Interviewer: A glycine on a target strand, with no side chain to shield its backbone, meets two helices of this 69-residue minibinder. The target is a transposase IS111A/IS1328/IS1533 N-terminal domain-containing protein from Acidobacteriota.

Target: MIIIGCDFHPSWQQVAWLDRETGETGEQKLVHGSGEAQPFYKQLPRPALVGMEATGNCQWFIELVEDLGHVLWIGDAAQIRASYVRKQKNDRRDAGHILKLLAEGRFPRLWAPDREQRDLR

Starting binder: QPYTREEQIETLAANIQVLEQRRREAGSLSPLNQELYDDLQREFRRVVPSPARRRRAMRRAAARYRAAQ

Predicted complex (target, then binder):
Amino acid sequence: MIIIGCDFHPSWQQVAWLDRETGETGEQKLVHGSGEAQPFYKQLPRPALVGMEATGNCQWFIELVEDLGHVLWIGDAAQIRASYVRKQKNDRRDAGHILKLLAEGRFPRLWAPDREQRDLR
Amino acid sequence: QPYTREEQIETLAANIQVLEQRRREAGSLSPLNQELYDDLQREFRRVVPSPARRRRAMRRAAARYRAAQ
């Protein structure tokens, strides 16, 4: 399974990934206006796991990822930022940091409220 | 947090295992792979302070990797 950290912006995204079968990693920028997101996610083995911060203007991307058979995790932006450890060379919230949280098993998914689970049918 | 502690330990060990396997096959890790590897090892030591327990988790991860071949 490929795991992907996604730094999402309205006009572009940065992705960083780890292939958990081969150990390959990579990074890539995807420009939305030129349609680069669809072919990138379409060519992935299914399912991939995509993590991103909660953000606006992402409905089309949520639908794209899910329609292609991938899993999307939305994370709490404040907790993601609070876990950020500044590297000496770089000062950015980035796809690599989100990938790290996924790979370490500590990506802070937004919760279903526990007090509401008794009412779920 | 979506992971139990046991699931986190298994995730850490599995991802360390696959990066170690890639290093054996390729002779080295890329700078990006090396940075991720170092971060995983740091978190693994934090979550599982006992070296003996880390070694056991790594043996389990290696066995799962071989079984998936």

Designer: The structures are predictions, and every change in binding comes from a computational model judging them, not from measurement.

Interviewer: In the binder's first helix, Leu12 rests on target Glu104, and Arg22 on target Gly23 and Glu24. Is Leu12Phe with Arg22Asn likely to make it stickier?

Designer: No, likely far less sticky. No reliable bound arrangement emerges, so contacts cannot tell us which replacement is responsible.

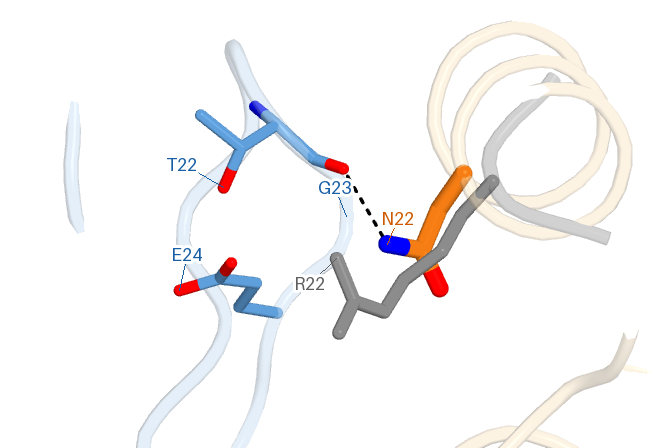
Arg22Asn near target Thr22, Gly23 and Glu24, with the old side chain gray, the new orange and the target blue. In every panel, a dashed line is a polar contact in that particular model; some don't hold up in repeat predictions, and the text doesn't count them.

Interviewer: Leu40, in the binder's second helix, lies against target Ala103 and Glu104. Does the Leu40Phe mutant bind more tightly?

Designer: No, much less tightly, the model predicts. The ring also reaches target Leu18, but binder Asn15 and Leu36 lose that residue. Its bulk may displace its neighbors, outweighing new salt bridges to target Lys100.

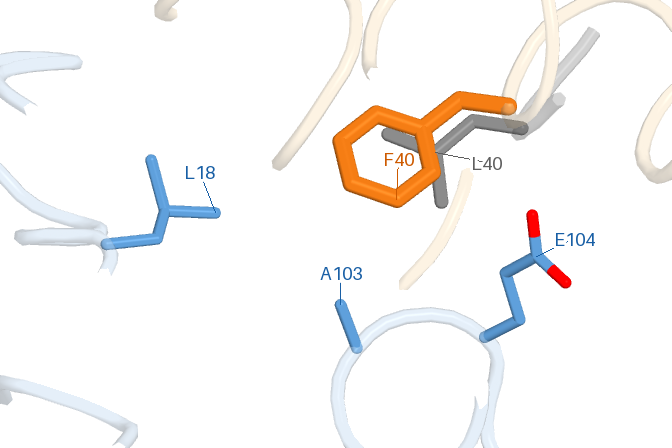
Leu40Phe with target Leu18, Ala103 and Glu104.

Interviewer: If the binder carries Arg22Thr, replacing the arginine along target Gly23 and Glu24, does binding strengthen?

Designer: No, it is predicted to weaken sharply. Threonine hydrogen-bonds to the backbone of target Thr22 but seems too short to cover the old partners.

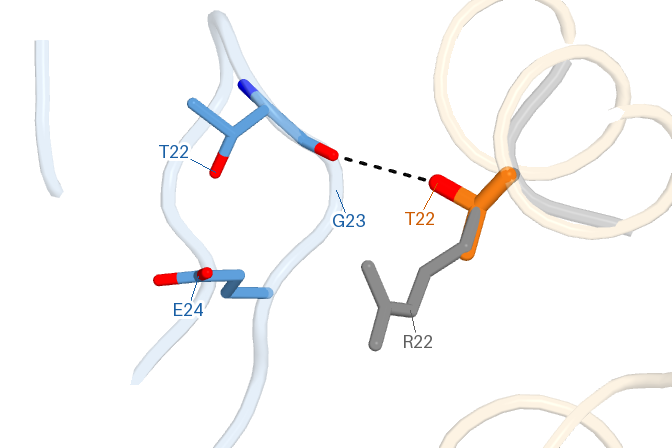
Arg22Thr with target Thr22, Gly23 and Glu24.

Interviewer: In the second helix, binder Glu35 has no lasting target contact, while Leu36 touches target Leu18 and Lys100. Given Glu35Trp and Leu36Met, does the binder hold more firmly?

Designer: No, less firmly in the model. Tryptophan meets target Gly96 and Lys100, and methionine shifts to target Leu99. The new packing may fit less well, but the replacements' effects cannot be separated.

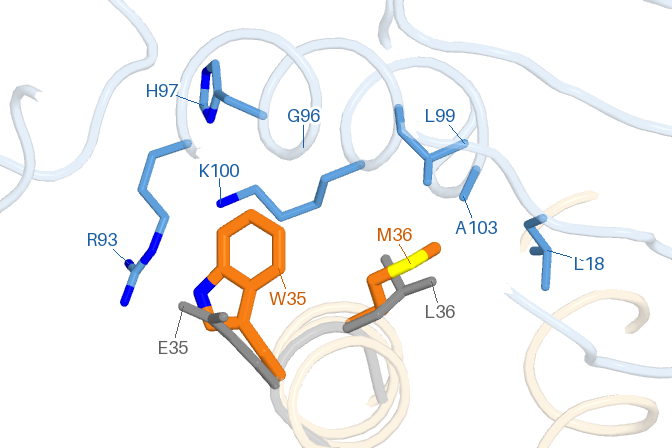
Leu36Met and Glu35Trp near target Leu18, Gly96, Leu99 and Lys100.

Interviewer: Binder Ser30, in a loop, grazes target Thr25. Would Ser30Arg make a better binder alongside Arg22Gly, which removes the side chain over target Gly23 and Glu24?

Designer: Probably not; it looks worse. Gly22 only brushes target Thr22, and Arg30 finds no steady partner. Losing Arg22's packing is a plausible cause, though contacts don't explain why this mutant suffers less than Arg22Thr.

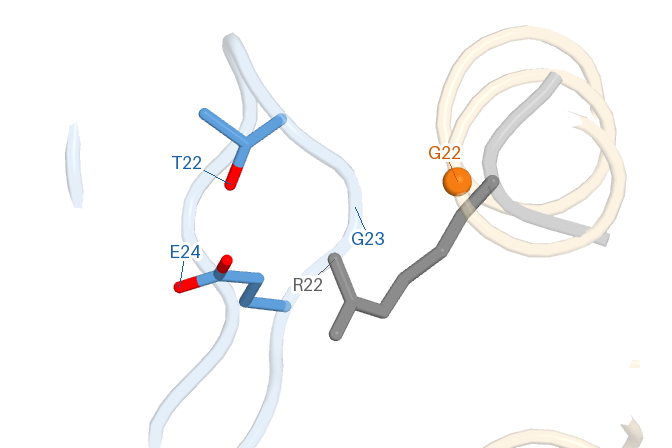
Arg22Gly with target Thr22, Gly23 and Glu24.

Interviewer: Binder Gln8, in the first helix, hydrogen-bonds to target Glu104's backbone and touches Gly105; binder Leu36 spans target Leu18 and Lys100. Is Gln8Asn with Leu36Phe likely stickier?

Designer: No, likely far less sticky, and the model cannot place it confidently. Shortened reach at 8 or crowding at 36 could be responsible.

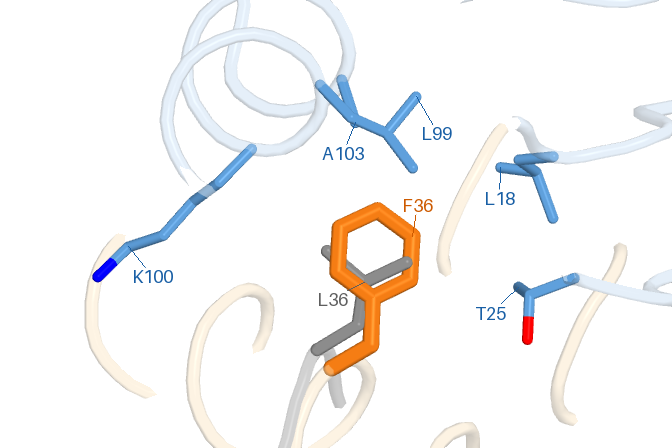
Leu36Phe near target Leu18, Leu99 and Lys100.

Interviewer: Leu19, in the binder's first helix, covers target Gly23. Does Leu19Lys bind more tightly than the working design, still the starting sequence?

Designer: No, far less tightly by prediction. Lysine hydrogen-bonds to Gly23's backbone while binder Asn33 loses its own bond there, suggesting that they compete.

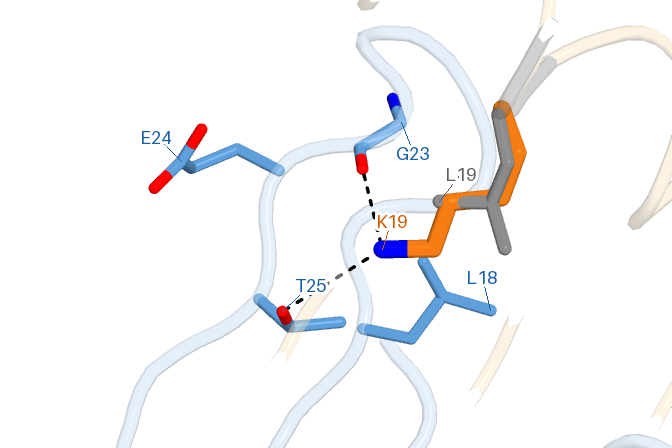
Leu19Lys with target Leu18, Gly23, Glu24 and Thr25.

Interviewer: If the binder carries Ser30Tyr, where serine skims target Thr25, does binding get stronger?

Designer: No, it is expected to weaken. Tyrosine makes no stable target contact. The loop may prefer a small residue, but the contacts explain little.

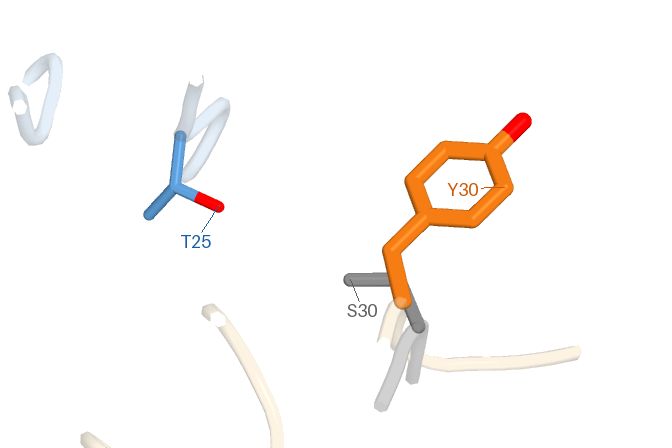
Ser30Tyr with target Thr25.

Interviewer: Asn33, in the binder's second helix, hydrogen-bonds to target Thr25 and the Gly23 backbone. With Asn33Leu, is the hold firmer?

Designer: No, the computed hold is much looser. Leucine still touches Thr25, but its side chain cannot hydrogen-bond. That probably unseats its neighbors, which lose packing against target Leu18 and Gly23.

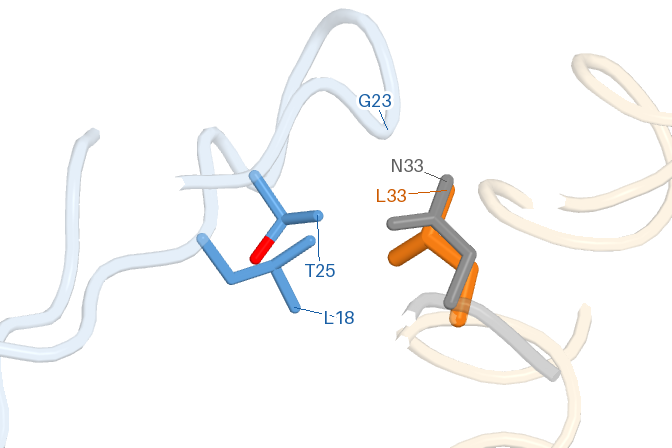
Asn33Leu with target Leu18, Gly23 and Thr25.

Interviewer: Would Leu36Trp, replacing the leucine against target Leu18 and Lys100, improve the binder?

Designer: Probably not; it looks far worse. No dependable complex emerges, perhaps because the large ring cannot fit between helix and target.

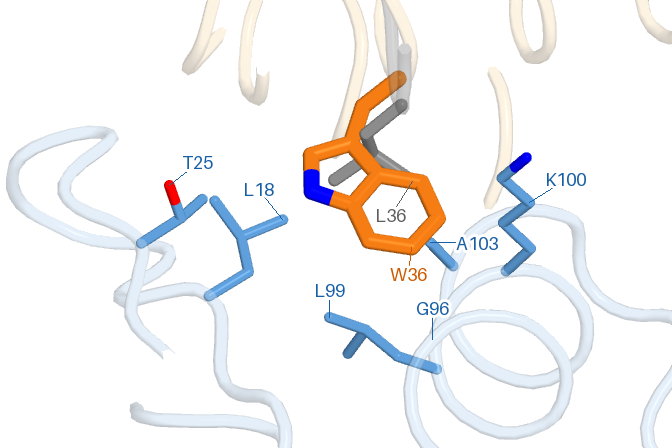
Leu36Trp near target Leu18, Leu99 and Lys100.

Interviewer: The binder's terminal Gln1 brushes target Gly105, and its Leu19 sits on target Gly23. Is Gln1Glu with Leu19His likely stickier?

Designer: No, likely much less sticky. Glu1 merely grazes target Arg109, and His19 only skims target Leu18, Gly23 and Thr25. Despite contacts gained elsewhere, poorer packing at 19 is a reasonable suspect, though it isn't isolated.

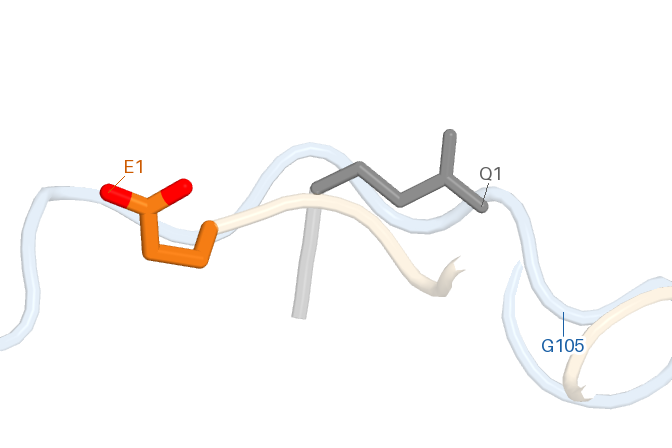
Gln1Glu with target Gly105.

Interviewer: Thr11, in the binder's first helix, lightly touches target Arg20, Leu102, Ala103 and Gly105. Does a mutant combining Thr11Ile with Gln1Asn, also beside Gly105, bind more tightly?

Designer: Yes, more tightly in the prediction, and both replacements enter the working design. Ile11 settles against Gly105, while Asn1 only brushes target Gly105, Arg106 and Phe107. A larger nonpolar side chain may cover the glycine better, but neither replacement can take sole credit.

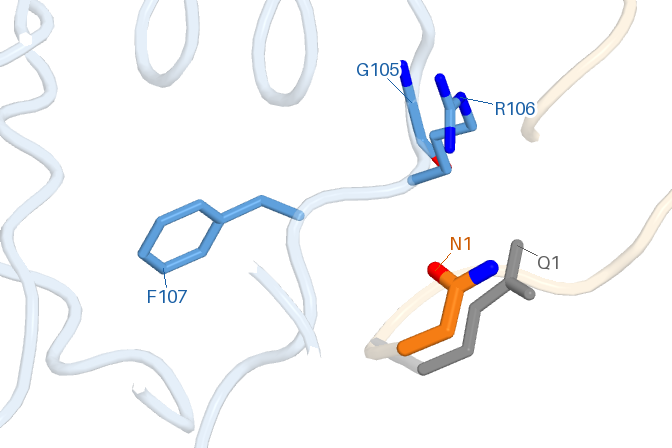
Gln1Asn with target Gly105, Arg106 and Phe107.

Interviewer: If that binder carries Glu35Asp, where glutamate has no steady target partner, does binding strengthen?

Designer: No, predicted binding stays about the same, so Glu35 remains. Aspartate keeps the charge and likewise lacks a partner, which probably explains it.

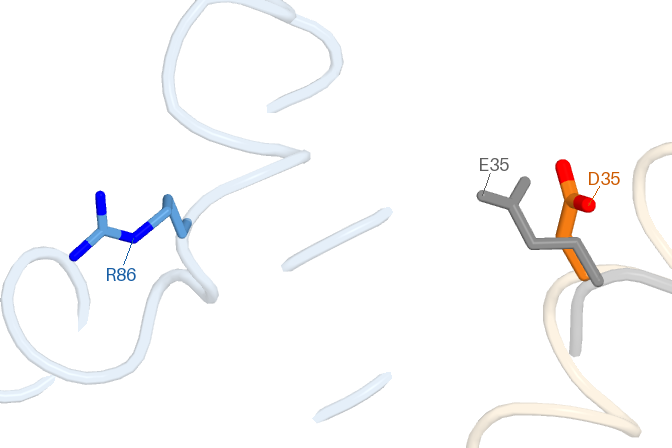
Glu35Asp with target Arg86.

Interviewer: Binder Leu32, in the second helix, lies along target Thr25, Gly26 and Glu27; Tyr65, in the third, grazes target Glu21. Given Leu32Phe and Tyr65Trp, is the hold firmer?

Designer: No, about as firm in the model, and neither is kept. Phe32 trades Gly26 for target Ala16 and Leu99, Trp65 still grazes Glu21, and binder Leu36 loses target Leu18. Gains and losses may cancel.

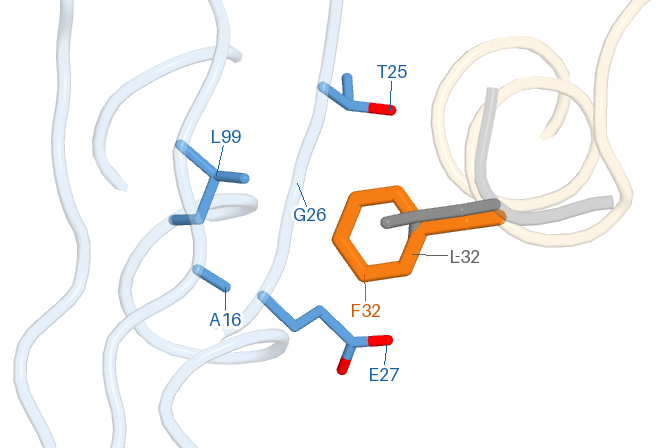
Leu32Phe with target Ala16, Thr25, Gly26, Glu27 and Leu99.

Interviewer: In the working design, Leu12 meets target Glu104, and Leu36 meets target Leu18. Would Leu12Tyr with Leu36Tyr be better?

Designer: Probably not; it looks far worse, with no trustworthy placement on the target. Every mutant with a ring at 12 or 36 behaves this way, suggesting crowding, though only Leu36Trp isolates one position.

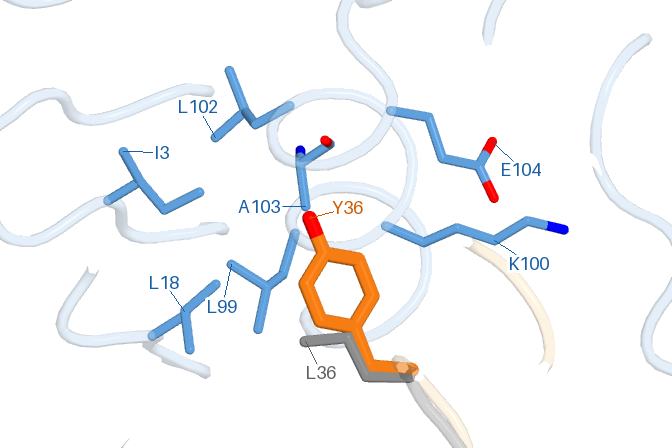
Leu36Tyr laid onto the earlier design's pose, near target Leu18, Leu99, Lys100 and Ala103.

Interviewer: Binder Asn33 still hydrogen-bonds to target Gly23 and Thr25. Is Asn33Gln likely to make the binder stickier?

Designer: Yes, likely stickier, and it is kept. Glutamine retains the Gly23 backbone bond and rests against Thr25 without bonding to it. Considering Asn33Leu, the amide's bond to Gly23 seems the important one. The extra length may ease its geometry, though the contacts alone don't explain the gain.

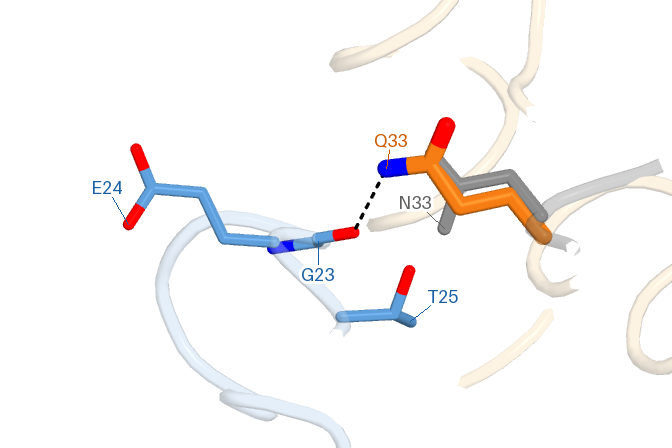
Asn33Gln with target Gly23, Glu24 and Thr25.

Interviewer: Which design comes out best overall?

Designer: The one carrying Gln1Asn, Thr11Ile and Asn33Gln. It is predicted to bind better than the start, with a confidently modelled interface.

Final binder: NPYTREEQIEILAANIQVLEQRRREAGSLSPLQQELYDDLQREFRRVVPSPARRRRAMRRAAARYRAAQ

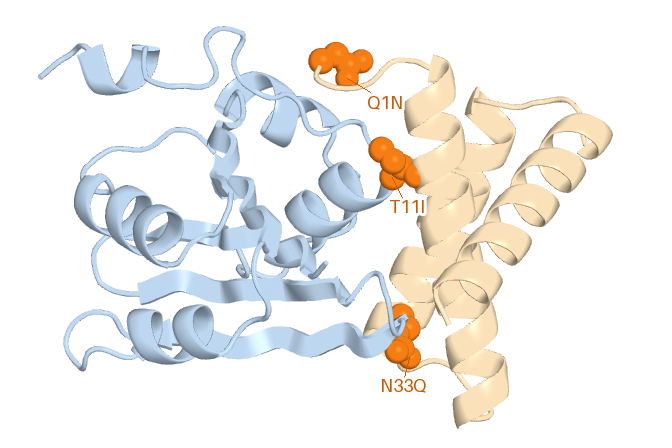
The final complex, with the target pale blue, the binder pale orange and side chains that differ from the start as orange spheres.

Interviewer: What does this target want from a binder?

Designer: The predictions favor surrounding target Gly23 with binder Leu19, the long Arg22, which also forms a salt bridge with target Glu24 in the final design, and an amide at 33, preferably glutamine, to bond to the backbone.

Along target Lys100 to Gly105, they favor keeping the binder's leucines at 36 and 40. Leu12, the backbone-bonding Gln8 and the nonpolar Ile11 with Asn1 also look preferable, though that evidence comes from paired replacements. Binder positions 32, 35 and 65 appear to tolerate similar side chains.

They argue against aromatic rings at binder positions 36 and 40, and possibly 12, as well as shortening Arg22, putting a polar side chain at 19, adding bulk at 30 or losing the amide at 33.